Engineer: The target is 5-carboxymethyl-2-hydroxymuconate isomerase from Pseudomonadota: MPHLHMEYTANLPQLDADKALLRFNHALVASGQFSEFDIKSRALKVETFRVGTGLGERGFVHVKLALLSGRSPEIKKQLSQSLLAVLQELCEWPASVELQLAVEIVDIDRESYAKLSFGH

The starting antibody Fv is: VH: QVQLQQSGPRLVRPSQTLSLTCAISGDSISNSSSVWSWIRQSPSRGLEWLGRTIPFVGFSNEYAVSVKSRITVNPDTSRNQFTLQLNSVTPEDTALYYCARRRGSDEGNEFDYWGQGTLVTVSS VL: QSALTQPASVSGSPGQSITISCTGTSSDIGNNDDITWYQQHPDKAPKVLLYYVSKRYSGVSSRFSGSKSGNTASLTISGLQAEDQADYHCSSQISLNSIVFGGGTKLTVL

Predicted starting complex, target first:
Amino acid sequence: MPHLHMEYTANLPQLDADKALLRFNHALVASGQFSEFDIKSRALKVETFRVGTGLGERGFVHVKLALLSGRSPEIKKQLSQSLLAVLQELCEWPASVELQLAVEIVDIDRESYAKLSFGH
Amino acid sequence: QVQLQQSGPRLVRPSQTLSLTCAISGDSISNSSSVWSWIRQSPSRGLEWLGRTIPFVGFSNEYAVSVKSRITVNPDTSRNQFTLQLNSVTPEDTALYYCARRRGSDEGNEFDYWGQGTLVTVSS
Amino acid sequence: QSALTQPASVSGSPGQSITISCTGTSSDIGNNDDITWYQQHPDKAPKVLLYYVSKRYSGVSSRFSGSKSGNTASLTISGLQAEDQADYHCSSQISLNSIVFGGGTKLTVL
């Protein structure tokens, strides 16, 4: 059951968070690893942030994908690389911001994960 | 229940294109939980995954490195089927060809439904 | 690129237990739980038995069980029956784009 979280600094006005989440979900479907309906993504705009100790204009976008445990390191690396490629292409990133883009894969304990579905 | 019915020629000459069709019943080719795949089996190489297509904004395809330069998998939503085309075949492409559905799910990725198989011979 | 190594053949008598091994690298087996076992009778397509190392597919007898230790996955068949005579294949999802199968094991029930 994958959960995707994107946190981004408020100084990135070109980033359309809703469009970004859709693009990430498309990449996850294209991976062949997840059912479309199970993919859940969300974003948080970070108003108070700092990158290092420098005085220049800096920012970040951090994407975390949490998925059920047991996949190989190679598959996880391919997923993070796919999401990073999407992130790089999302928009024209501001040249005035020293920007870091990162993707992290986190295992959810498969044996203890619980889920219910409603609506039919 | 899902059923996969294969069709296509069983004899192909070297350098020609092998073309096979897999018709799907009991499931939709557009099912987001299904990964539509081609696998072949020969005495020398056993089971060998060739490629797949998945439903995604006009379908997404991936192929095995060993055949990537020669293979195409084509979905056809109007007929609920998908095809395999393998170009420039040699006698080493002689094999029993299967289409199969792989689960595309966080719970599992097994090939749970297979076609009946088509033995394709490549010879002059 | 990776291959999974299975014994070419194993044999057992009715009522016995046998184990079929599937050995690979740490990336293909050791650190990868996406391992599936298939049974294939002559002139038939493979049928899934186990997935994710040890989970039985729907309708599969509890006589089939799976485990993994180090870089080796194992299929164990208890209470051997004549209909268990078949080829057995393991597979591993080694990347988003690649699935590898073992060479297969022919089980003979004597």

Where do they meet?

Analyst: Mainly along target His26 to Asp38 and Leu68 to Leu79, both part helix and part loop, plus Met1 and Arg110. Numbering is sequential along each chain; binder residues carry VH or VL, and all others are the target's. Every structure and outcome here is a prediction, untested by experiment.

Engineer: The start is our reference until something beats it. VH Phe56 rests against target His26, Val29 and Ala30. Predict the consequence of VH Phe56Leu for engagement.

Analyst: Probably no change in modelled engagement, so the reference stays. Leucine keeps His26 and Val29 but loses Ala30, and neighbouring VH Ile54 and VH Val57 lose contacts too. The ring appears dispensable.

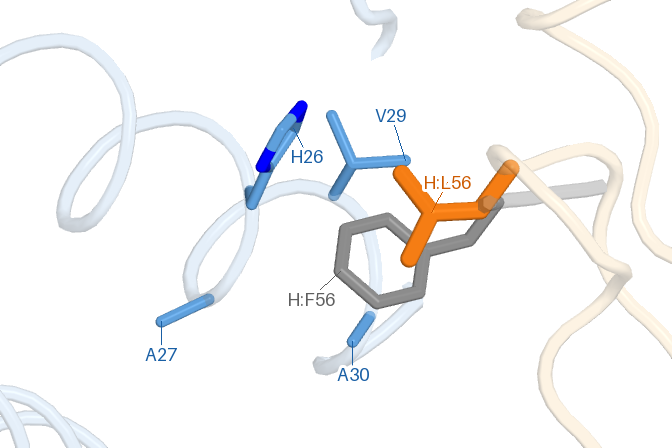
VH Phe56Leu beside target His26, Val29 and Ala30, with the old side chain gray, the new one orange and target residues blue. Dashes in these pictures mark polar contacts in a single prediction; the description keeps to bonds found in a majority of the models.

Engineer: VH Gly104 makes a backbone hydrogen bond with target Ser35, VL Asn32 touches Ser72, and VL Lys55 grazes Arg110 and Glu111. Does VH Gly104Phe with VL Asn32Leu/Lys55Tyr hold on more tightly?

Analyst: Seemingly not; its predicted grip stays similar. The phenylalanine lies along Gly32 to Ser35 without the backbone bond, the tyrosine meets Arg110, and the leucine finds no steady partner. Gains may offset losses.

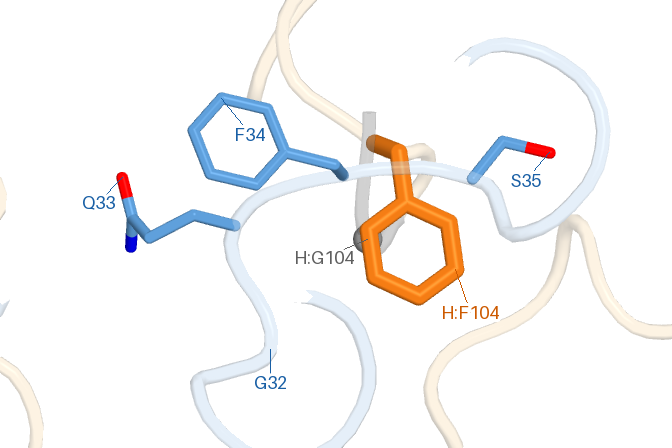
VH Gly104Phe with target Gly32, Gln33, Phe34 and Ser35.

Engineer: VH Asp106 forms a salt bridge with target Arg71, hydrogen-bonds to Met1, Leu68 and Arg110, and touches Phe34. Is VH Gly104Gln/Asp106Tyr, which also replaces the glycine bonded to Ser35, predicted to be the better binder?

Analyst: No, predicted far worse, with no reliable placement on the target. Swapping a small acid beside an arginine for a bulky neutral ring is a plausible cause, though this design cannot separate the edits.

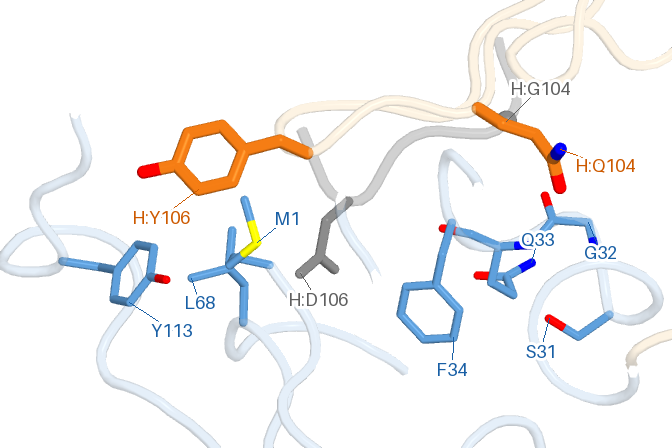
VH Gly104Gln/Asp106Tyr overlaid on the reference pose, near target Met1, Gln33, Phe34 and Leu68.

Engineer: VL Leu96 nestles against target Ser31, Gln33, Gln78 and Leu79, its backbone bonding to Gln78. What does VL Leu96Ser do to engagement?

Analyst: Weaker engagement is predicted. Serine keeps the backbone bond and adds its own to Gln78, but gives up the packing. A hydrogen bond apparently cannot replace a side chain that spans both stretches of the site.

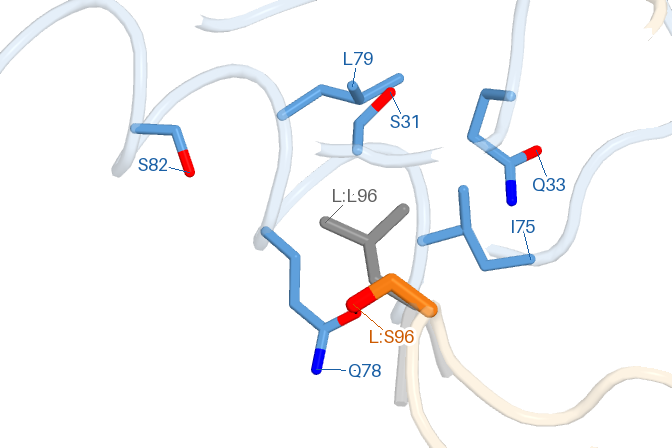
VL Leu96Ser among target Ser31, Gln33, Gln78 and Leu79.

Engineer: VH Asp106Trp changes only the partner of target Arg71. Does this variant hold on more tightly?

Analyst: Seemingly not; its predicted grip loosens greatly, and no dependable pose emerges. This edit alone is enough, probably through lost charge pairing, excess bulk or both.

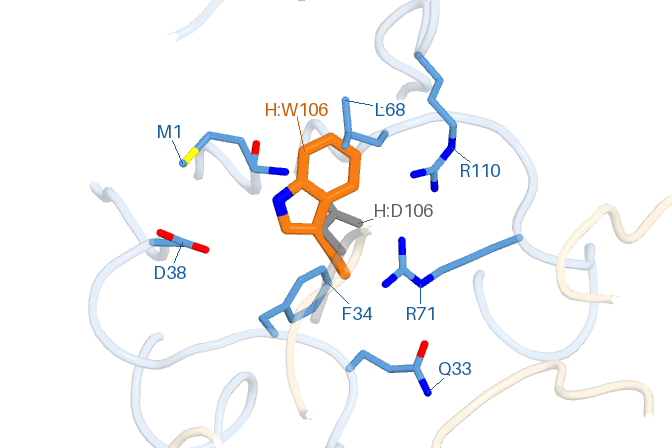
VH Asp106Trp overlaid on the reference pose, near target Met1, Leu68, Arg71 and Arg110.

Engineer: VH Phe56 covers target His26, Val29 and Ala30, while VL Ser95 only brushes Glu74, Ile75 and Gln78. Is VH Phe56Ala with VL Ser95Thr predicted to bind better?

Analyst: Yes, predicted better, and it becomes the reference. Alanine retains only Ala30, while threonine settles against Glu74. The VL Ile94 backbone gains a bond to Ser72, and VL Leu96 loses Leu79. Threonine's extra methyl may improve the fit, but either edit could be responsible.

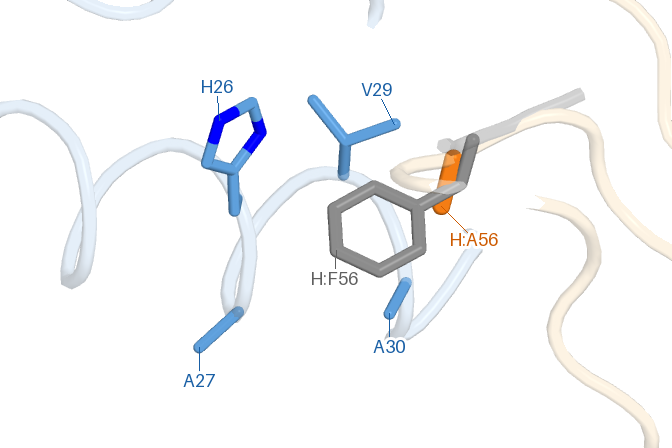
VH Phe56Ala beside target His26, Val29 and Ala30.

Engineer: Predict the consequence of VH Gly104Asn/Asp106Glu with VL Leu96Tyr. The glycine bonds to target Ser35, the aspartate pairs with Arg71, and the leucine now touches Ser31, Gln33, Ile75 and Gln78.

Analyst: Probably no change in computed engagement, so these edits are left behind. Asparagine keeps the Ser35 bond and adds one to the Phe34 backbone. Glutamate pairs with Lys115 instead of Arg71 but lies near the like-charged Asp38, and tyrosine contacts Ser31, Gln78 and Leu79. Retaining an acid and a large packing residue may explain the tolerance.

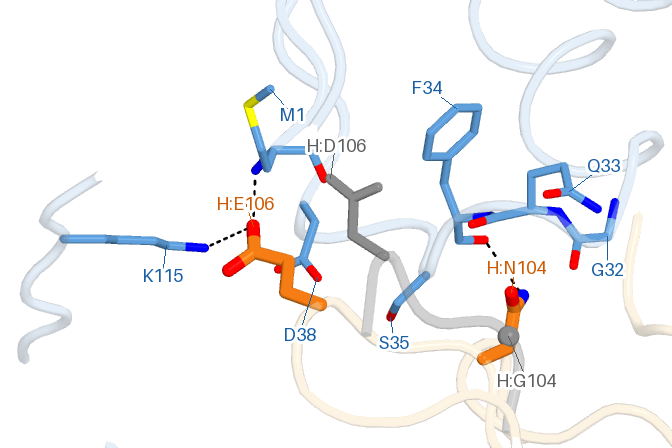
VH Gly104Asn/Asp106Glu with target Phe34, Ser35, Asp38 and Lys115.

Engineer: VH Ser33 bonds to target Ser35, VH Asp106 pairs with Arg71, and VL Ser27 skims Ser72 and Glu74. Does VH Ser33Thr/Asp106Phe with VL Ser27Asp hold on more tightly?

Analyst: Seemingly not; the modelled grip is far looser and the pose uncertain. The other edits may contribute, but this fits the earlier results for aromatics at VH 106.

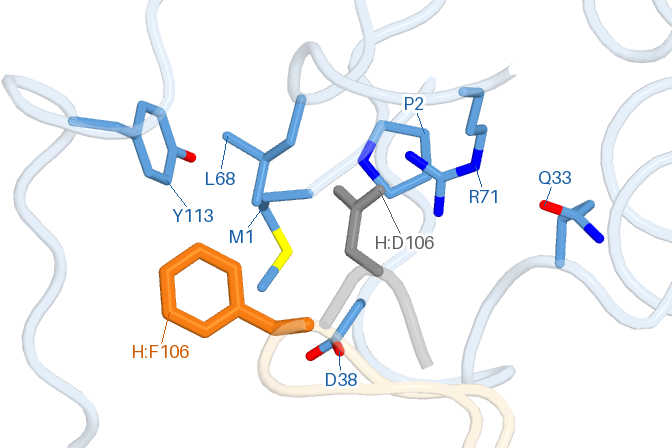
VH Asp106Phe near target Met1, Asp38, Leu68 and Arg71.

Engineer: VH Ser105 makes only glancing contact with target Gln33, Phe34, Ser35 and Arg71. Is VH Ser105Ile predicted to be the better binder?

Analyst: No, predicted far worse, with no trustworthy pose to read contacts from. Perhaps a branched side chain crowds the site or distorts CDR-H3. Light contact does not mean a position is free to change.

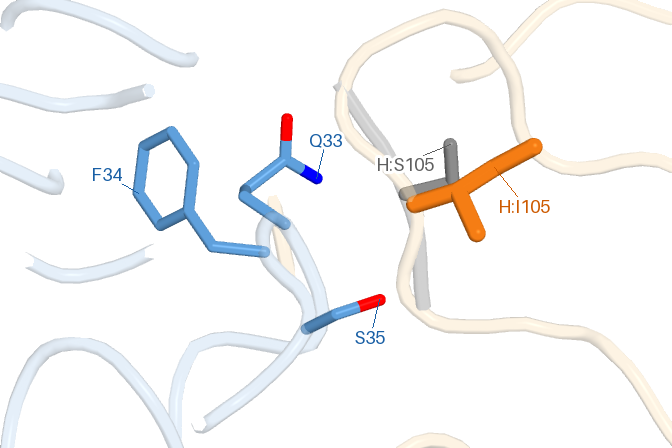
VH Ser105Ile beside target Gln33, Phe34 and Ser35.

Engineer: VH Val35 grazes target Gly32, VH Glu107 grazes Leu68 and Arg110, and VL Gln93 leans on Ile75. Predict engagement for VH Val35Tyr/Glu107Trp with VL Gln93Leu.

Analyst: Much weaker engagement is expected. Tyrosine meets Gly32, leucine keeps Ile75, and tryptophan has no lasting contact. VH Arg102 loses its bond to the Gly32 backbone, possibly displaced by the tyrosine, though no single edit can be blamed.

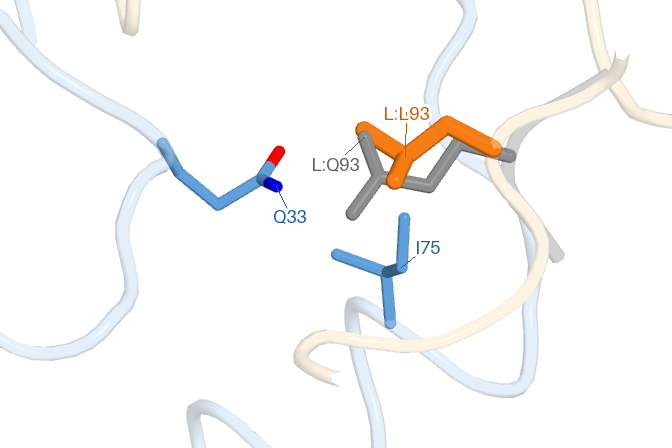
VL Gln93Leu with target Gln33 and Ile75.

Engineer: VH Ala56 touches target Ala30, VL Asp33 sits against Gly70 with a backbone bond, and VL Leu96 reaches Ser31, Gln33, Ile75 and Gln78. Does VH Ala56Val with VL Asp33Ile/Leu96Tyr grip more tightly?

Analyst: Seemingly not; its predicted hold weakens sharply, and its placement is unresolved. VH 56 accepts several sizes and the tyrosine is tolerated in another combination, so suspicion falls on VL Asp33Ile disturbing the fit at Gly70. That remains an inference.

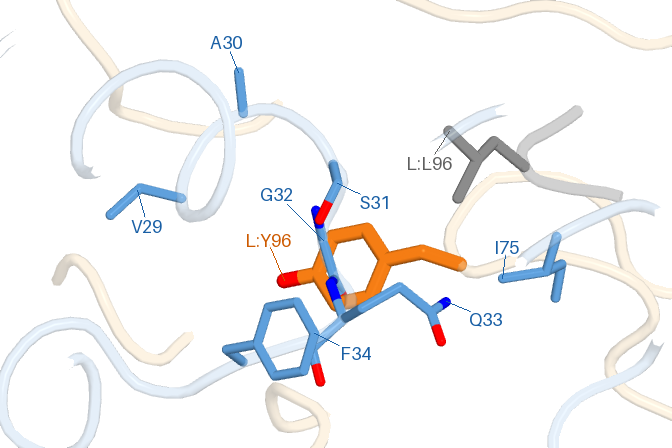
VL Leu96Tyr overlaid on the reference pose, near target Ser31, Gln33 and Ile75.

Engineer: VL Ile94 bonds through its backbone to target Ser72. Is VL Ile94Pro predicted to be the better binder?

Analyst: Yes, predicted better, making it the new reference. The same bond persists, so contacts do not explain the gain. Proline restricts the backbone and may hold CDR-L3 in a suitable shape.

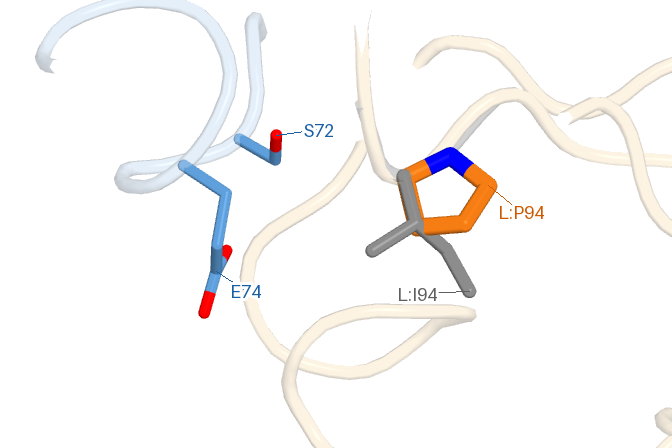
VL Ile94Pro beside target Ser72 and Glu74.

Engineer: VL Asn31 touches target Pro73, and VL Tyr52 lies against Arg110 and hydrogen-bonds to it. Predict the consequence of VL Asn31Tyr/Tyr52Trp.

Analyst: Probably no change in modelled engagement, and the reference stands. The new tyrosine keeps Pro73, while tryptophan covers Gly70 and Arg110 without the hydrogen bond. Added surface may merely compensate for that loss.

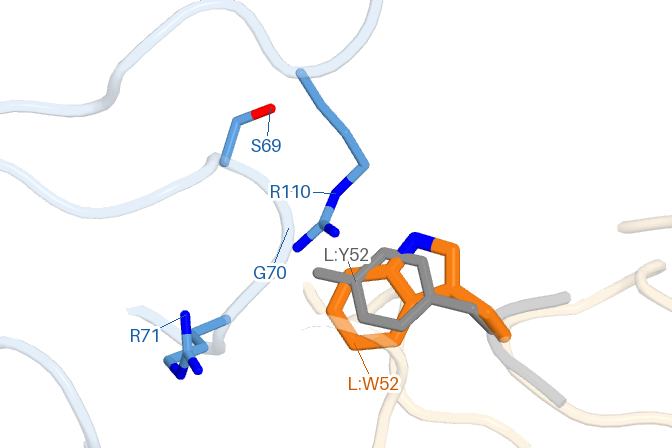
VL Tyr52Trp with target Ser69, Gly70, Arg71 and Arg110.

Engineer: VH Pro55 brushes target Val29, VH Gly104 bonds to Ser35, and VH Glu110 has no stable target contact. Does VH Pro55Tyr/Gly104Ala/Glu110Ala hold on more tightly?

Analyst: Seemingly yes; its predicted grip tightens, and it becomes the reference. VH Ala104 keeps the Ser35 bond and adds packing against Gly32, while VH Tyr55 only brushes Val29 and VH Ala110 stays unengaged. Elsewhere, VH Arg52 gains a bond to the Ser31 backbone and VH Ile54 meets Ala30, though VH Asp106 nears Asp38. The methyl at VH 104 may fill a small gap, but the other edits could act through loop shape.

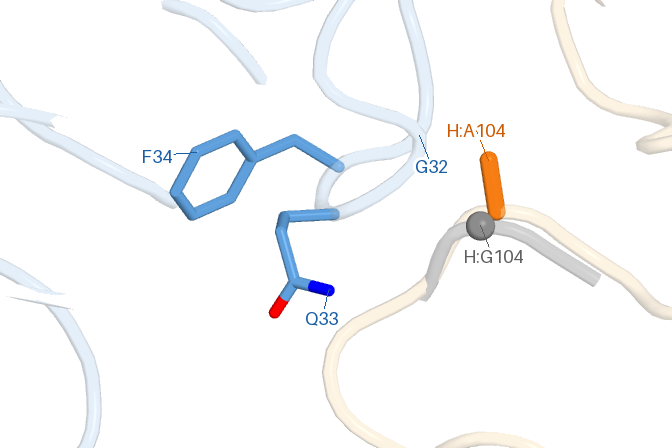
VH Gly104Ala beside target Gly32, Gln33 and Phe34.

Engineer: Which design comes out best overall?

Analyst: That one, carrying VH Pro55Tyr/Phe56Ala/Gly104Ala/Glu110Ala and VL Ile94Pro/Ser95Thr. It is predicted to be far better than the start, with a confidently modelled interface. Its sequence is: VH: QVQLQQSGPRLVRPSQTLSLTCAISGDSISNSSSVWSWIRQSPSRGLEWLGRTIYAVGFSNEYAVSVKSRITVNPDTSRNQFTLQLNSVTPEDTALYYCARRRASDEGNAFDYWGQGTLVTVSS VL: QSALTQPASVSGSPGQSITISCTGTSSDIGNNDDITWYQQHPDKAPKVLLYYVSKRYSGVSSRFSGSKSGNTASLTISGLQAEDQADYHCSSQPTLNSIVFGGGTKLTVL

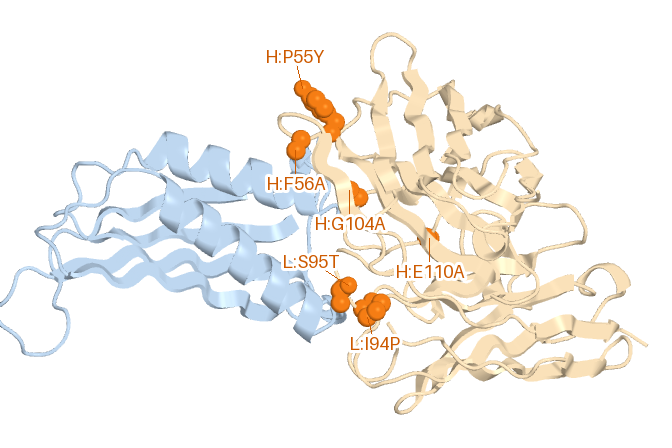
The final complex, with the target pale blue, the binder pale orange and side chains that differ from the start as orange spheres.

Engineer: What does this target want from a binder?

Analyst: The predictions favor an acid at VH 106, with aspartate facing target Arg71, and serine beside it at VH 105. At VL 96 they favor a sizeable packing residue such as leucine, and at VL 94 proline.

The best design also keeps hydrogen bonds to the target's backbone: VH Arg52 to Ala30 and Ser31, VH Arg102 to Gly32, VH Ala104 to Ser35, and VL Asp33 to Gly70. Alanine at VH 56 and VH 104 and threonine at VL 95 are favored, but only as parts of combined edits.

The predictions argue against aromatics at VH 106, isoleucine at VH 105 and shrinking VL 96 to serine. Extra bulk is no dependable gain here, especially where it costs an existing hydrogen bond or salt bridge.